# Shaping a minibinder for a bacterial GNAT family N-acetyltransferase

Target, a bacterial GNAT family N-acetyltransferase: MFTIRKATIDDRSLIHDLASRIWENTYGKILSKEQLDYMFDMMYAPDNILKQMEELHHQYFIILADDMPAGYLSIEKTGENTYNFQKIYSLPEMHGTGIGRFIIEQGINYLKEVHTGPFTIELYVNRYNPAIGFYRHMGLREIGTRDHHIGNGYFMNDYIMGMEVENK

Starting binder: MERILKIKNEEDKNFFIKAAEILKEQVKDDEELVKAADELIEALKNGDEEKASELVYKAESMLSFSKYPEFRQLFVELRNFLQAQ

Co-folded model of the target and the binder:
């Protein structure tokens, strides 16, 4: 049912289209079309996707459900043995289908193929994001924070969640 | 390590101000959120990146406990976009 493939720069429009559909589902009831398009076009400009692939060396993947594009994943190498799952997204109609587990598992399998020896995967997630429970179920745990504290009423907004992966 | 927003040019500043104005309009029935949005907009217009950074994190926290939680995720994405550049 689910399959995964590496993306190339030729997939910029596909990734943009998938992201647009996710944004419309998430924000379409609370923003006008004009407001949504203004913010989305700035934040997901084709040049930003290109920059991530070519300048920042993020490896993108397309996830397919029954041969139809259904999501995307991006991975950045952030250290000698450390990788960050920068983007993990699927279309709204895929929620509850097990696609999130598939994406994480295939990202790890890819890294096992390209990395020699053990490695760590990490991701950033806002501390109030309900997906934290899902990531814990996958074996990730809170290993740090990314945000600064503000004044005397400190709030930590992002966790760094991570796990160690055995590999030969 | 510093988590201060890096607003690299006038275009990014104007974009962030407009995003805050959009939030303000959509939450106009919540007096505390409107006040927070006004403070953020003023800090951005004054070029006070440290103050604007504080106010963004405050707004995210306020949104999490409001009846507008979907705007929290939007602001998280906006903040991450600006910090990634």

Every structure and binding effect here is a computer prediction rather than a measurement.

## Step 1

Q: With the starting binder as the reference, what do E70→Y and Q73→M in its helix 4 do?

A: They are predicted to weaken binding. Binder E70 rests against target I30, while Q73 only grazes target Y27 and N129. Both replacements are more hydrophobic, but the variant cannot be placed reliably, so their contacts are unknown.

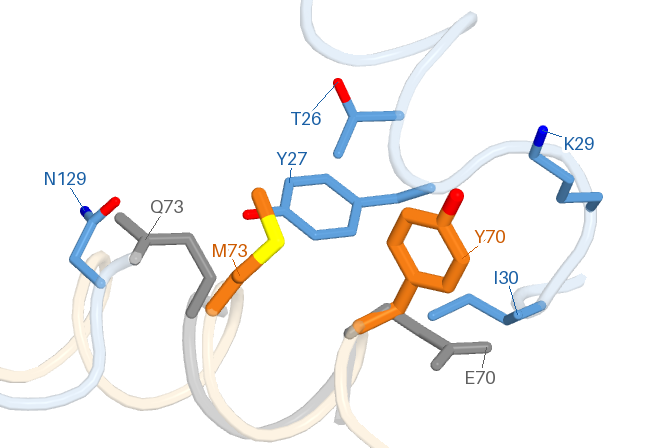
E70→Y and Q73→M near target Y27, I30 and N129, with old side chains gray, new ones orange and target residues blue. Each close-up shows one of several predicted models, with close polar atoms joined by dashes; the discussion ignores those that don't recur across predictions.

## Step 2

Q: How does the binder fare with I22→D and F81→Y?

A: It is predicted to bind worse. Binder I22, in helix 1, touches target Q35 and M39, and F81, in helix 4, meets target M43. No dependable pose emerges, but a charge or hydroxyl may suit these greasy methionines poorly.

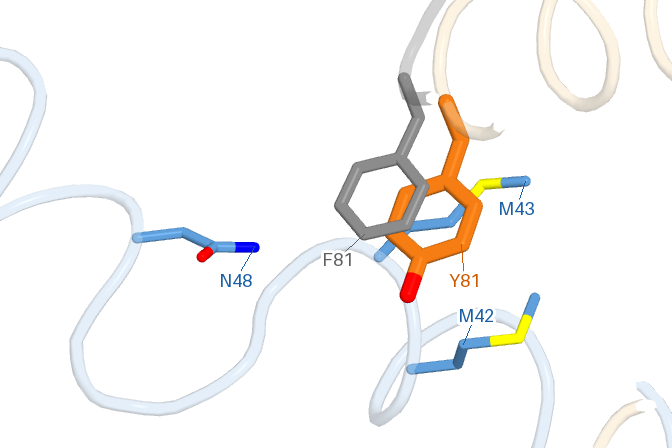
F81→Y beside target M42, M43 and N48.

## Step 3

Q: What about F15→L in helix 1 with L74→I in helix 4?

A: The pair is predicted to be deleterious. Binder F15 spans target Y38, M39, M42 and M43, while L74 nestles against target W23, Y27 and M39. The new arrangement is uncertain. Both mutations preserve hydrophobicity, suggesting that size or shape also matters.

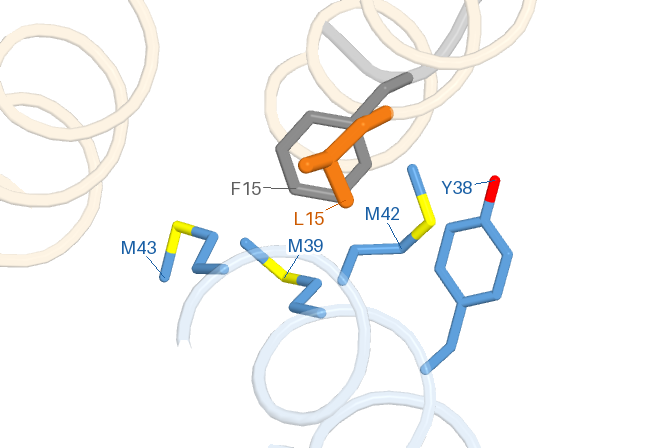
F15→L among target Y38, M39, M42 and M43.

## Step 4

Q: What follows from R3→M, F15→H and E77→A?

A: Binding is predicted to weaken. Binder E77, in helix 4, hydrogen-bonds to target W23, Y27 and Y44, which alanine's side chain cannot do. Histidine makes position 15 more polar, and methionine removes the loop's positive charge near target D147. Any could contribute, and the variant's placement is unresolved.

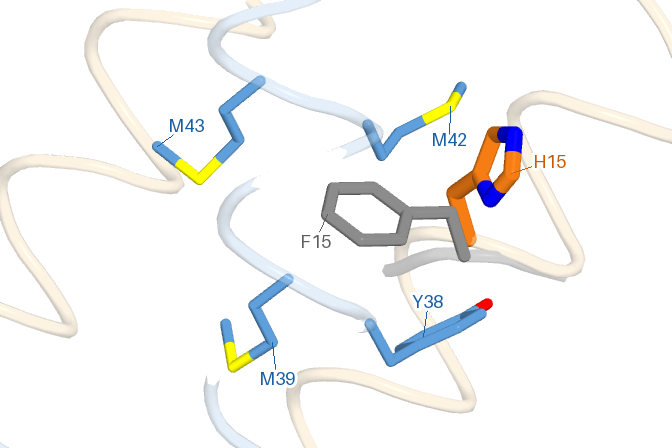
F15→H, overlaid on the reference pose, with target Y38, M39, M42 and M43.

## Step 5

Q: How do S61→A, R72→K and F81→M compare with the reference?

A: This variant is predicted to bind worse. Binder S61, R72 and F81 lie against target F155, Y128 and M43, respectively. Losing the flat surfaces of arginine and phenylalanine might loosen the fit, though no trustworthy pose confirms this.

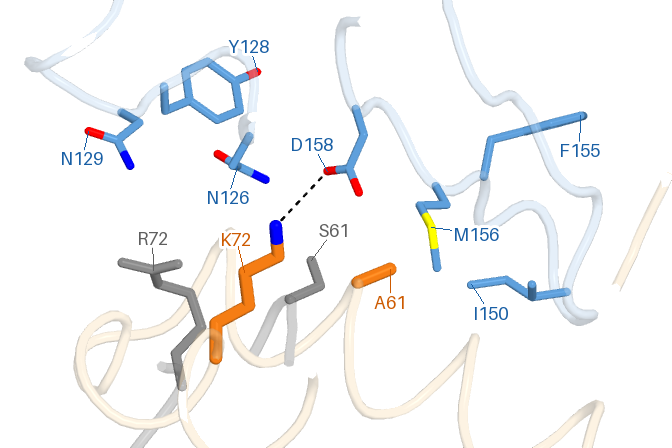
R72→K and S61→A near target N126, Y128 and F155.

## Step 6

Q: What happens when helix 4 takes L74→F and V76→R?

A: The mutations are predicted to weaken binding greatly. Binder L74 sits among target W23, Y27 and M39, its backbone hydrogen-bonded to Y27, and V76 touches target N126. Larger side chains may crowd these sites, but their positions cannot be modelled with confidence.

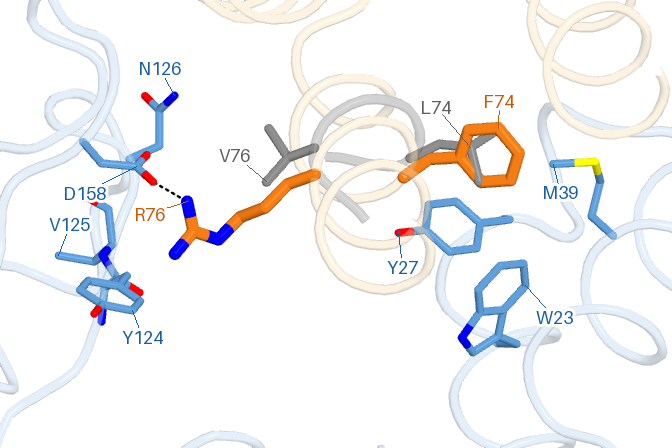
L74→F and V76→R with target W23, Y27, M39 and N126.

## Step 7

Q: And E70→W with L78→M, on the same helix?

A: Together they are predicted to be deleterious. Binder E70 contacts target I30, and L78 contacts target M43. Tryptophan's bulk or methionine's flexibility could be responsible; without a reliable pose, neither can be singled out.

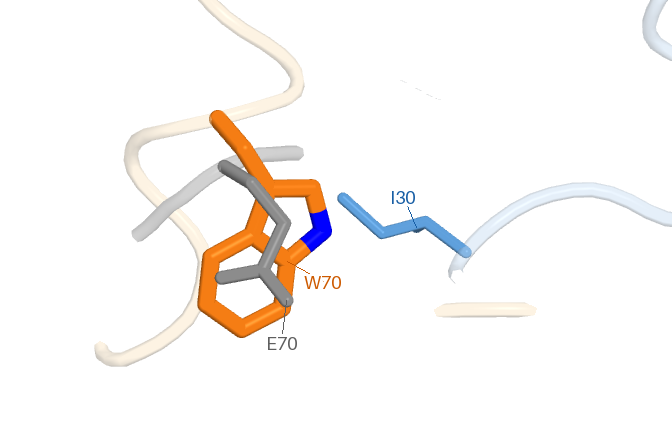
E70→W next to target I30.

## Step 8

Q: What is the effect of R3→K and L78→V?

A: It is predicted to be roughly neutral, so the starting binder remains the reference. Binder R3 touches target D147 but approaches the like-charged R146, whereas K3 holds no lasting contact, perhaps shedding attraction and repulsion alike. Binder V78 still reaches target M43.

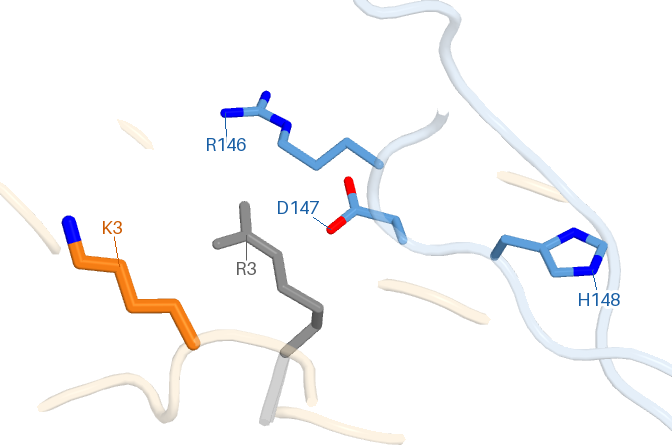
R3→K near target R146, D147 and H148.

## Step 9

Q: Where do Y57→L in helix 3 and F71→Q in helix 4 lead?

A: The variant is predicted to bind better and becomes the reference. Binder Y57 leans on target I150; L57 instead meets H148 and makes a backbone hydrogen bond with N157. Binder Q71 keeps target I30 but gives up L31.

Elsewhere, binder Q26 gains a hydrogen bond to target I30's backbone, and Q73 settles against target Y27 as L74 loses its bond there. The benefit may come from this wider resettling.

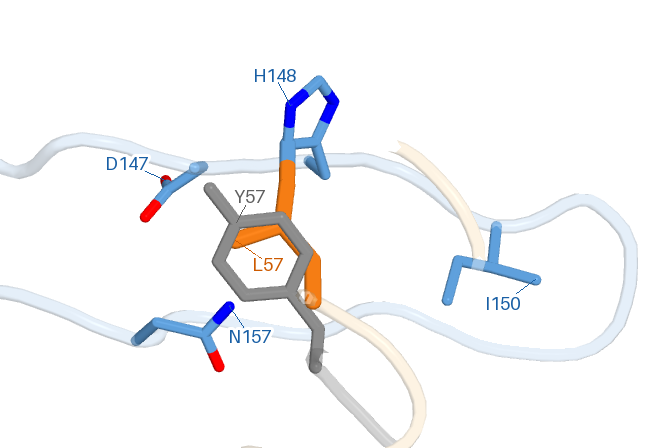
Y57→L with target H148, I150 and N157.

## Step 10

Q: What do two alanines, L44→A and S64→A, bring?

A: They are predicted to strengthen binding, and both join the reference. Binder position 44, in helix 2, has no persistent target contact either way, while position 64, in helix 3, stays against target Y128. Binder R72 gains a hydrogen bond to target N126, and L78 leaves target M43. Alanine may suit the aromatic ring better than serine, but the contacts offer no clear explanation.

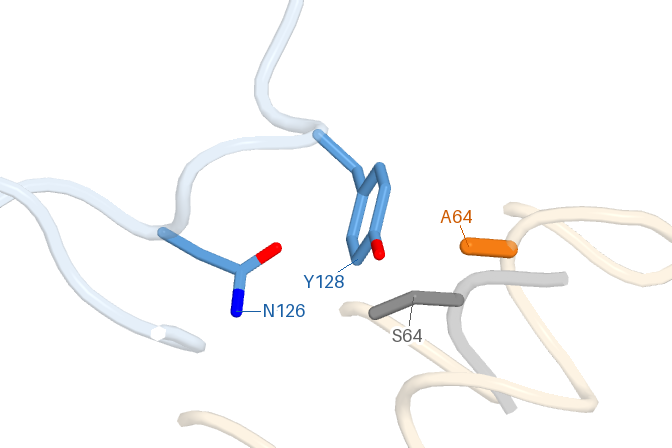
S64→A beside target N126 and Y128.

## Step 11

Q: How do S53→R, E70→D and R79→K play out?

A: The trio is predicted to be deleterious. Binder S53 touches target I30's distant neighbour across the site, I150, a contact R53 lacks. Binder D70 keeps E70's salt bridge to target K29 but no longer packs against that lysine. Binder K79 bridges to target D147 as well as D158, so lost packing may outweigh an added charge pair.

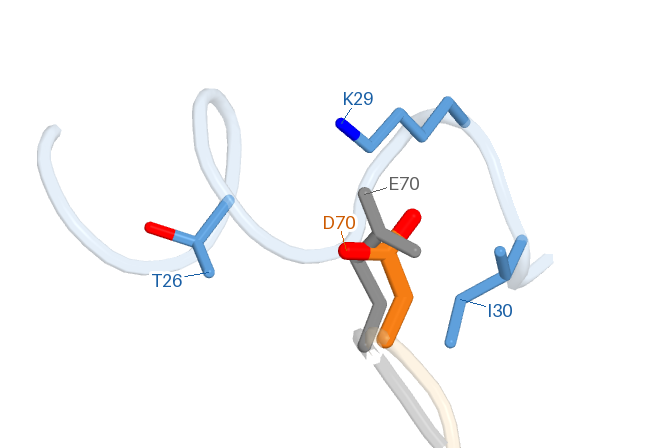
E70→D near target T26, K29 and I30.

## Step 12

Q: What comes of M1→Y and N14→D?

A: The design is predicted to bind worse. Unlike M1, binder Y1 engages target D147 and H148, hydrogen-bonding to D147's backbone. Binder position 14 merely brushes target Y38 either way. Meanwhile, binder R3 loses its contacts with target R146 and H148. These exchanges do not readily explain the outcome.

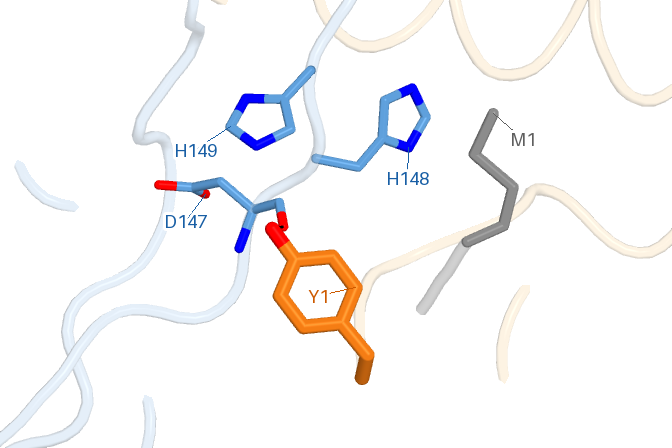
M1→Y with target D147, H148 and H149, the old binder overlaid on the new pose.

## Step 13

Q: How does E70→Y behave alongside F81→I?

A: The combination is predicted to be strongly deleterious. Tyrosine cannot reproduce binder E70's salt bridge to target K29, and isoleucine may cover target M42 and M43 less well than F81's ring. The variant has no convincing pose to check this against.

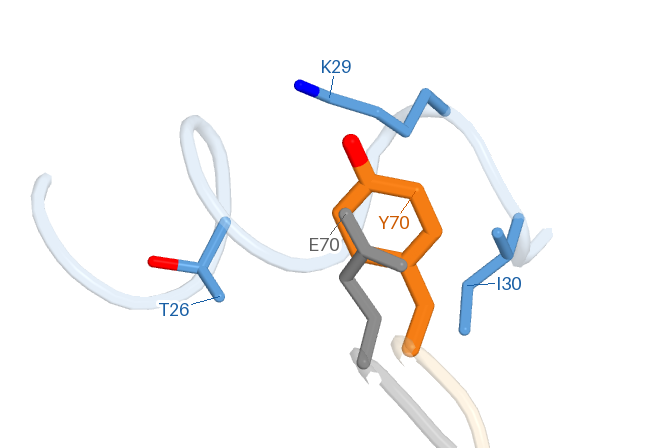
E70→Y beside target T26, K29 and I30.

## Step 14

Q: What if the binder carries E2→S, L57→M and F81→S?

A: It is predicted to bind far worse. Binder S81 scarcely reaches target M43, whereas F81 covers both M42 and M43, plausibly a costly loss. Binder M57 keeps target H148 but trades F155 and N157 for I150. Binder position 2 makes no stable contact in either form.

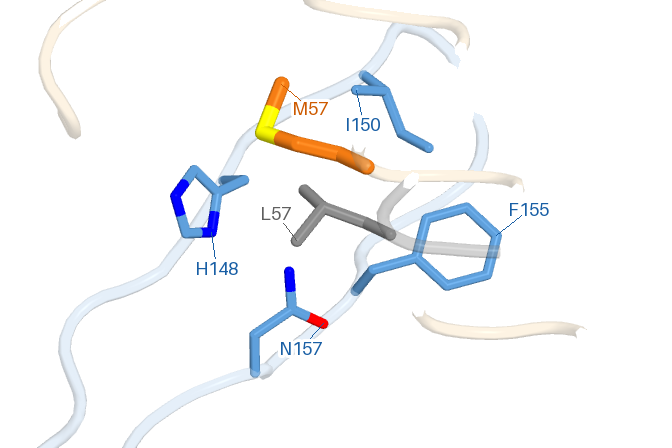
L57→M among target H148, I150, F155 and N157.

## Step 15

Q: What results from N9→E, K18→F and E70→L?

A: The set is predicted to be beneficial and is carried into the reference. In helix 1, binder K18 touches only target Y38, while F18 also reaches Q35 and M39. Binder L70 forfeits the salt bridge but still lies against target K29 and I30. Loop position 9 has no steady contact before or after. Broader hydrophobic coverage is a likely reason, though no mutation is tested alone.

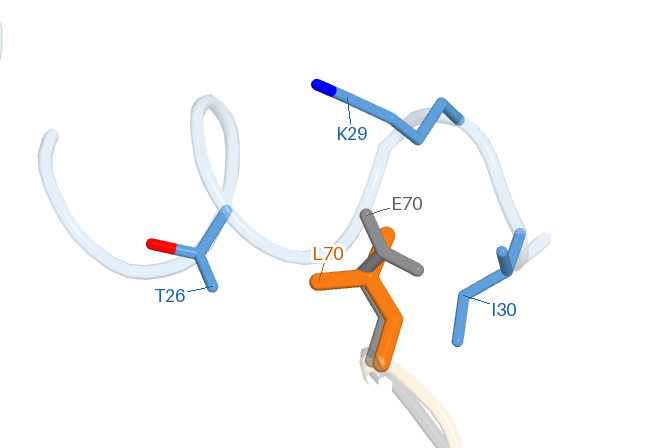
E70→L with target T26, K29 and I30.

## Step 16

Q: What does shortening two side chains, E60→D and L70→V, do?

A: It is predicted to weaken binding, so the reference stands. Binder D60 keeps E60's hydrogen bond to target N157 and adds one to N126. Binder V70 retains target I30 but swaps K29 for Y27. Elsewhere, binder F18 loses target Q35 and M39, and I22 loses target L31, which may outweigh the new contacts.

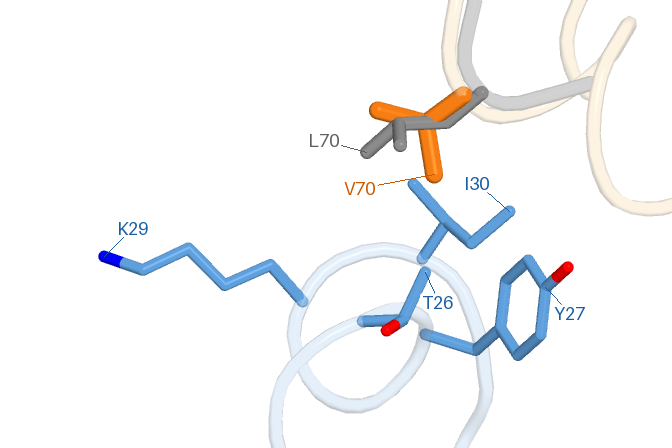
L70→V near target Y27, K29 and I30.

## The resulting design

Best binder overall: MERILKIKEEEDKNFFIFAAEILKEQVKDDEELVKAADELIEAAKNGDEEKASELVLKAESMLAFSKYPLQRQLFVELRNFLQAQ

It carries N9→E, K18→F, L44→A, Y57→L, S64→A, E70→L and F71→Q, and is predicted to bind far better than the start, with a confidently modelled interface.

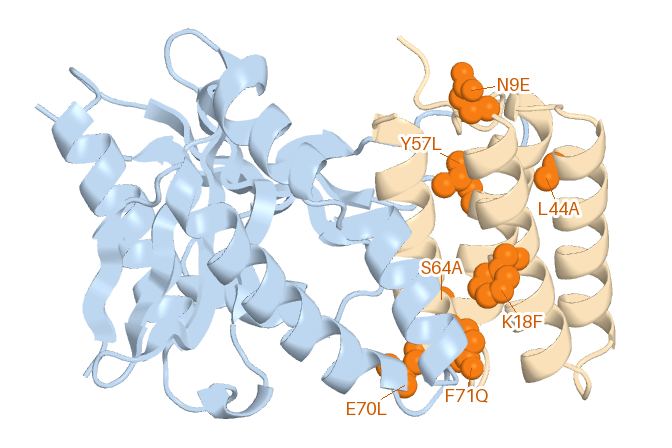
The whole final complex, with the target pale blue, the binder pale orange and side chains that differ from the start as orange spheres.

## What this target wants

The predictions favor phenylalanines at binder positions 15, 18 and 81, covering the target's Y38, M39, M42 and M43 patch. They also favor binder L74 against target W23 and Y27, and a medium-sized hydrophobic L70 beside target K29 and I30. In helix 3, binder L57 suits target N157, and a small A64 suits target Y128.

Polar contacts complete the modelled interface: binder E77 hydrogen-bonds to target Y27 and Y44, binder R72 to target N126, and binder R3 and R79 form salt bridges with target D147 and D158.

Because mutations always come in groups, advice on single positions is tentative. The predictions disfavor designs that replace binder F15, L74 or F81, remove E77's carboxylate, or put an aromatic or shorter side chain at position 70.